Design review of a minibinder against a DUF6898 domain-containing protein

A tryptophan flanked by lysine and arginines on a helix is the most distinctive residue of the site on this target, a DUF6898 domain-containing protein from Rhodospirillaceae. All structures and outcomes here were computed, and none was tested experimentally.

Target: MARHQDPQPDTVLFEFVYQGAFVRVSAIDPQTNTEVRMVGDPNLSRESLKAAALRKLIWVMRRDGKLR

Starting binder: DIILRKMVVALQSAFYGIHIMEHEARRKGGKGARRLLRILKGIERILKRMVRALIKVLERRARTSSTARVLLEAARELDRDL

Predicted starting complex, target first:
Amino acid sequence: MARHQDPQPDTVLFEFVYQGAFVRVSAIDPQTNTEVRMVGDPNLSRESLKAAALRKLIWVMRRDGKLR
Amino acid sequence: DIILRKMVVALQSAFYGIHIMEHEARRKGGKGARRLLRILKGIERILKRMVRALIKVLERRARTSSTARVLLEAARELDRDL
């Protein structure tokens, strides 16, 4: 099982789907194909939404034993 | 539903942020890190209670609000991750 460094914002793919009252934010680590999704506030900046999704991505990758 | 959305979003951010800080504190070790871990665990317990209380409110609102139904799914995922 290969272990990786923590994903960095510039290497993570982000997707945003705005659905009125909320935005669905996805963060995808292409090195491990780990994807997380979360609900975001559409009034927050893209930077804030990315940061929140990145934190969840890191947590999931640690839970799954993919990070050093 | 605006307030409920803000609460769910804030709790998501706080929960995953706290776990990152806990990991970093465990890596560093020492007396200061142990003190920080105690504080973070205390905050985590409060967040768990807030999430569970929020789920009860969202369950009532989801009967008549599709936005609350989406928020309920997110809050339930967060509760499972606790």
């Amino acid at each position: 099982m290969a272990r990786h460094q923590d994903p960095q914002p510039d290497t993570v793919l982000f997707e945003f789907v705005y659905q009125g009252a909320f935005v669905r934010v996805s963060a995808i680590d292409p090195q491990t194909n780990t994807e997380v999704r979360m609900v975001g506030d559409p009034n927050l900046s893209r930077e804030s939404l990315k940061a929140a999704a990145l934190r969840k991505l890191i947590w999931v990758m640690r839970r799954d034993g993919k990070l050093r | 539903d605006i307030i409920l959305r803000k609460m769910v979003v804030a709790l998501q951010s706080a929960f995953y942020g706290i776990h990152i800080m806990e990991h970093e504190a465990r890596r560093k070790g020492g007396k200061g890190a142990r003190r920080l871990l105690r504080i973070l665990k205390g905050i985590e317990r409060i967040l768990k209670r807030m999430v569970r209380a929020l789920i009860k409110v969202l369950e009532r609102r989801a009967r008549t609000s599709s936005t609350a139904r989406v928020l309920l799914e997110a809050a339930r995922e967060l509760d499972r991750d606790l």

That tryptophan, W59, met binder F15, Y16 and H19 from helix 1 and D81 from helix 3. The site continued across the target's M38–G40 strand to a loop bearing D41. Each variant was compared with the reference, the best design up to that point.

In the I20G variant, predicted recognition of the target was intact. Glycine gave up the helix 1 isoleucine's contact with target R55 and I58, and binder S13 lost its hydrogen bond to R55. Both appeared dispensable, but the mutation was not kept.

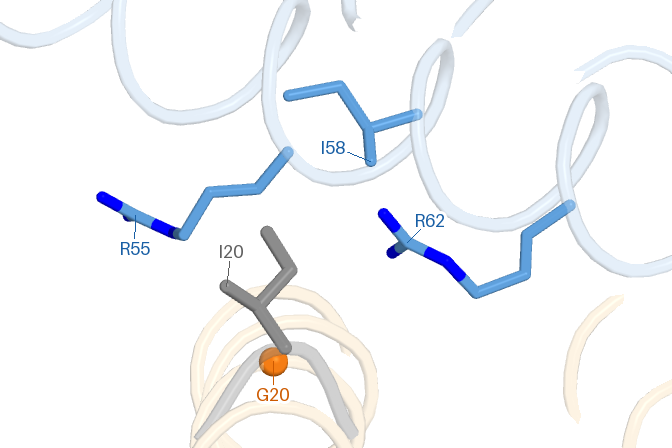
I20G near target R55, I58 and R62, with the old side chain gray, the new one orange and target residues blue. Dashes in these pictures mark polar contacts in a single prediction; the discussion ignores those that don't recur across predictions.

The complex bearing R5Q was likely tighter, and this variant became the reference. Near the start of helix 1, glutamine kept the hydrogen bond to the target's A21 backbone and still lay against D41, but lost arginine's salt bridge and its contact with P42. Binder V9 gained target V39 and T67 moved from A21 to F22, while the S13–R55 and A74–V39 contacts lapsed. A smaller, neutral residue may have let the helices settle better.

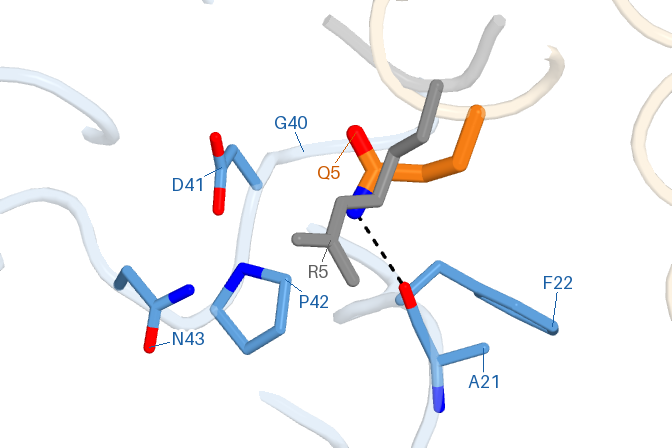
R5Q beside target A21, F22 and G40–N43.

Following M21E, the target was expected to be bound equally well. Neither residue at this helix 1 position made steady contact, which may explain why the added charge mattered little. The reference stood.

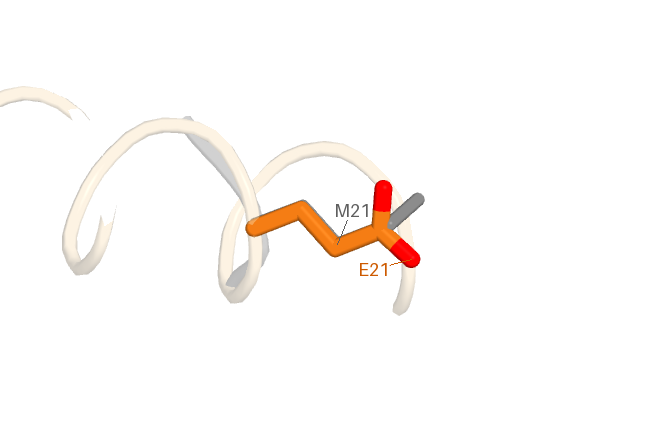
M21E, with no target residue close enough to draw.

Under E77Q and D81L, predicted binding was worse, and the pair was dropped. On helix 3, the salt bridge from position 77 to target K56 became a hydrogen bond. Leucine at 81 still touched W59 but lost the salt bridge to R63 that aspartate made in this reference. Removing acids opposite a basic helix plausibly hurt, though neither mutation was tried alone.

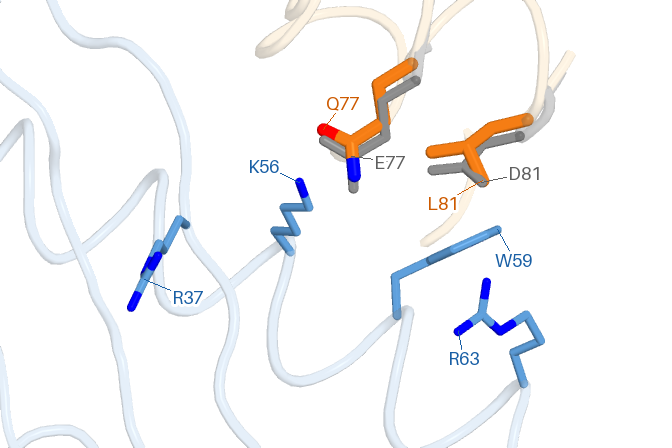
E77Q and D81L with target R37, K56, W59 and R63.

The Q12G variant was a predicted impaired binder and was set aside. Glutamine had reached from helix 1 to lie against target M38 and hydrogen-bond to the V39 backbone. Glycine did neither, and the contacts gained with R5Q lapsed as S13–R55 and A74–V39 returned. Q12 probably anchored the helix to the strand, and glycine may also have weakened the helix itself.

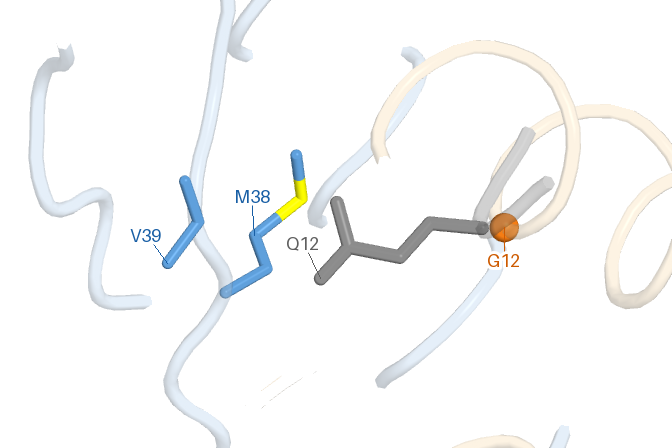
Q12G opposite target M38 and V39.

In the variant with Y16W and H23E, predicted recognition was far poorer, and both were discarded. Binder Y16 had nestled among target R55, K56 and W59, while H23 lay against R62 and hydrogen-bonded to it. The variant yielded no reliable bound arrangement, so its contacts could not be read. Tryptophan may have been too bulky, but H23E could equally have been responsible.

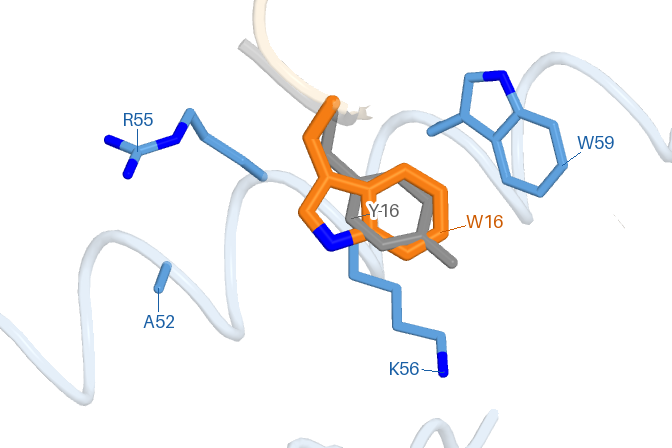
Y16W among target A52, R55, K56 and W59.

The complex bearing V70A was likely no different, and the reference stayed. Alanine on helix 3 still reached target F22, and binder A74 regained V39, so a smaller nonpolar group seemed sufficient.

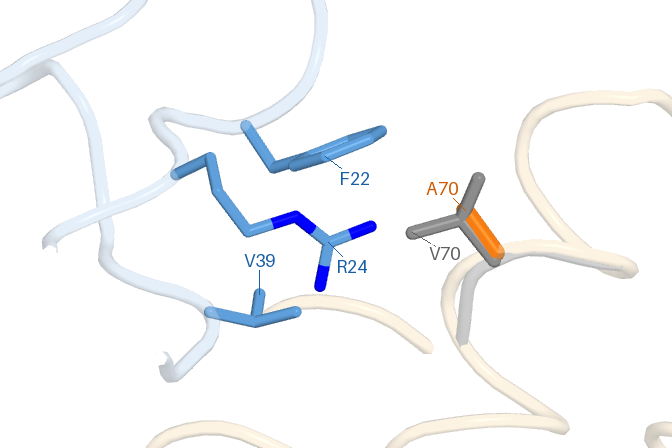
V70A near target F22, R24 and V39.

Following S13N and R27K, the target was expected to be bound better, and both were carried forward. On helix 1, serine had made no steady contact, whereas the longer asparagine grazed target M38, A52 and R55. Position 27 had no lasting contact before or after. Asparagine may have filled a small gap, but its contribution was not isolated.

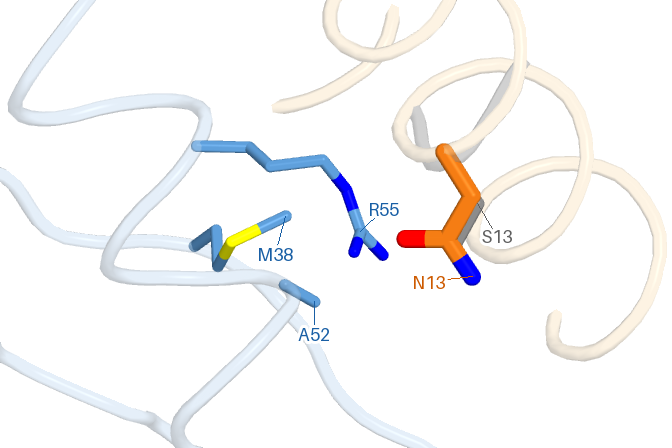
S13N near target M38, A52 and R55.

Under Q5M, M21E and E44K, predicted binding was better, making this the new reference. Methionine stayed against target D41 without glutamine's hydrogen bond to A21. Binder L71 gained V39, and D81 lost its salt bridge to R63. Neither position 21 nor position 44, on helix 2, made steady contact. Nonpolar packing may have outweighed the lost polar bonds, but credit could not be assigned, although M21E alone had been neutral earlier.

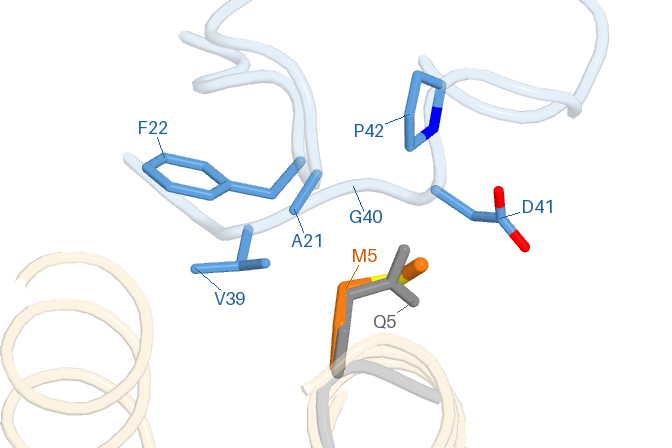
Q5M beside target A21, F22 and V39–P42.

The I2V variant was a predicted equivalent binder and was not adopted. Shortening this side chain at the tip of helix 1 changed a position with no steady target contact either way.

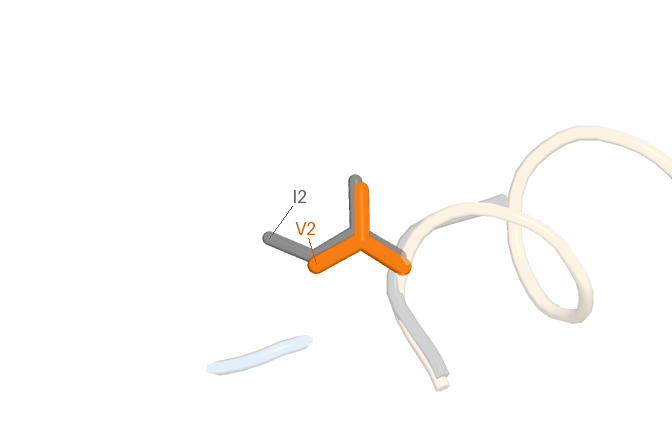
I2V, with no target residue within drawing range.

In the L36I variant, predicted recognition was intact. Both isomers on helix 2 stayed clear of the target, and the reference kept leucine.

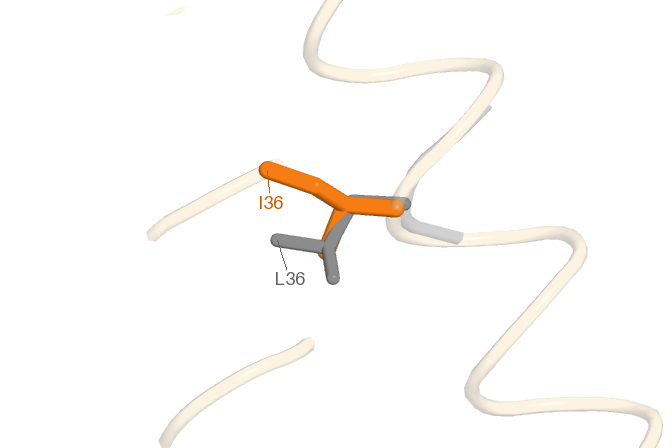
L36I, with no target residue near enough to show.

The complex bearing F15Y, Y16F and L71I was likely far looser, and none was kept. Tyrosine at 15 lost contact with target W59, and isoleucine at 71 lost V39, although binder A74 picked it up. Phenylalanine at 16 still met R55, K56 and W59. Losing nonpolar contacts on both the target's helix and its strand may explain the drop, though the missing hydroxyl at 16 could have contributed.

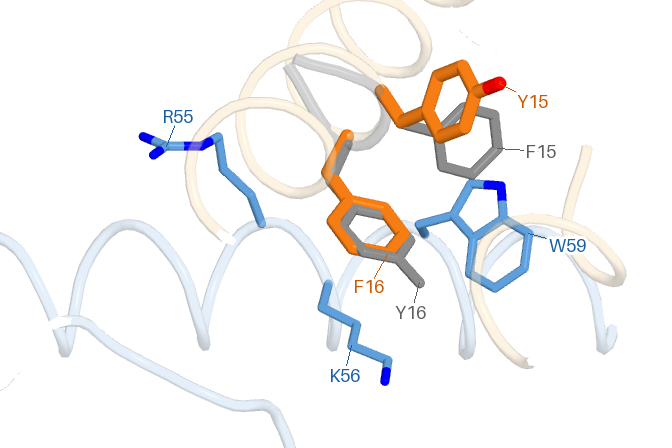
F15Y and Y16F with target R55, K56 and W59.

Following N13A, F15L and Y16F, the target was expected to be bound worse, so the reference held. Alanine lost the light touch on target M38 and A52, leucine failed to engage W59, and F16 retained only K56. Binder Q12 also left M38. A new hydrogen bond from H19 to W59 apparently could not offset the thinner packing along helix 1.

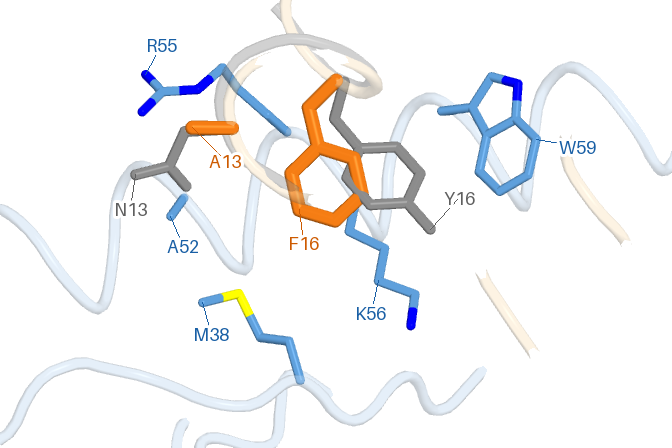
N13A and Y16F with target M38, A52, R55, K56 and W59.

Under Y16F, L71Y and D81T, predicted binding was worse, and the set was dropped. F16 kept tyrosine's partners, T81 still met target W59, and Y71 added F22 to its V39 contact. These contacts did not explain the decline.

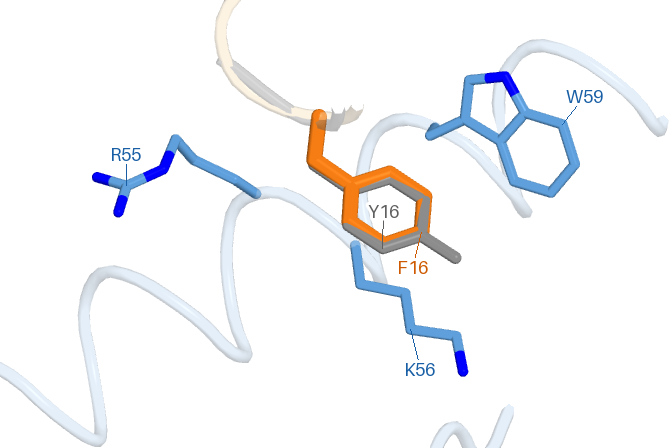
Y16F among target R55, K56 and W59.

The variant with K6R, V9I and D81Y was a predicted impaired binder and was not kept. Arginine only brushed target D41, where lysine had formed a salt bridge. Isoleucine added D41 to valine's contacts with V39 and G40, and tyrosine remained against W59. Binder L71 lost V39, while H19 gained a hydrogen bond to W59. The lost salt bridge or crowding near G40 may have been responsible, but neither was isolated.

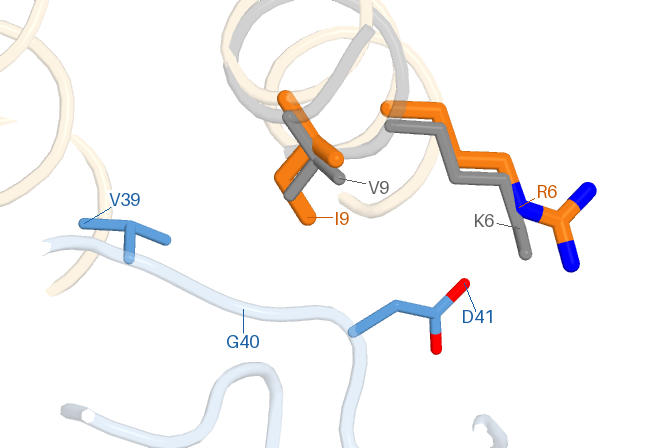
K6R and V9I opposite target V39, G40 and D41.

In the variant with I20G and L36I, predicted recognition was intact, as it had been for each alone. Position 20 again lost target R55 and I58, and position 36 remained out of contact. The reference was unchanged.

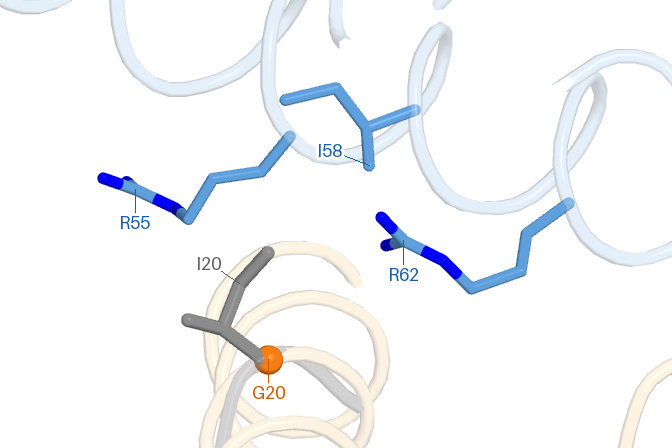
I20G near target R55, I58 and R62.

The best design overall carried R5M, S13N, M21E, R27K and E44K. It was predicted to bind far better than the starting binder, with a confidently modelled interface.

Final binder: DIILMKMVVALQNAFYGIHIEEHEARKKGGKGARRLLRILKGIKRILKRMVRALIKVLERRARTSSTARVLLEAARELDRDL

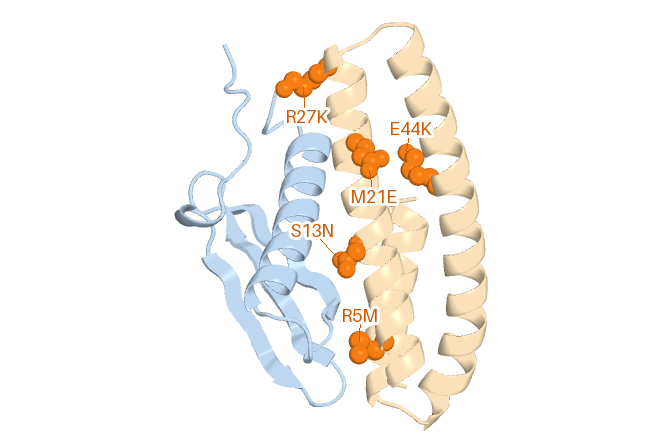
The whole final complex, with the target pale blue, the binder pale orange and side chains that differ from the start as orange spheres.

Along the target's strand and loop, the predictions favored glutamine at binder position 12, able to reach M38 and the V39 backbone, and a neutral glutamine or methionine at 5 beside D41. The best design also paired K6 with D41 and set nonpolar V9 and L71 against V39. Along the target's basic helix, they favored aromatic F15 and Y16 at W59, supported by H19 and D81, with H23 at R62 and acidic E77 at K56. Positions 20 and 70 tolerated smaller residues, and the mutations tried at 2, 21 and 36 made little difference.

The predictions argued against glycine at 12 and against neutralizing 77 and 81 together. Every variant that replaced F15, Y16 or D81 also fared worse, even with similar side chains. Those mutations always came with others, so these residues are prudent to keep, although their individual importance was not established.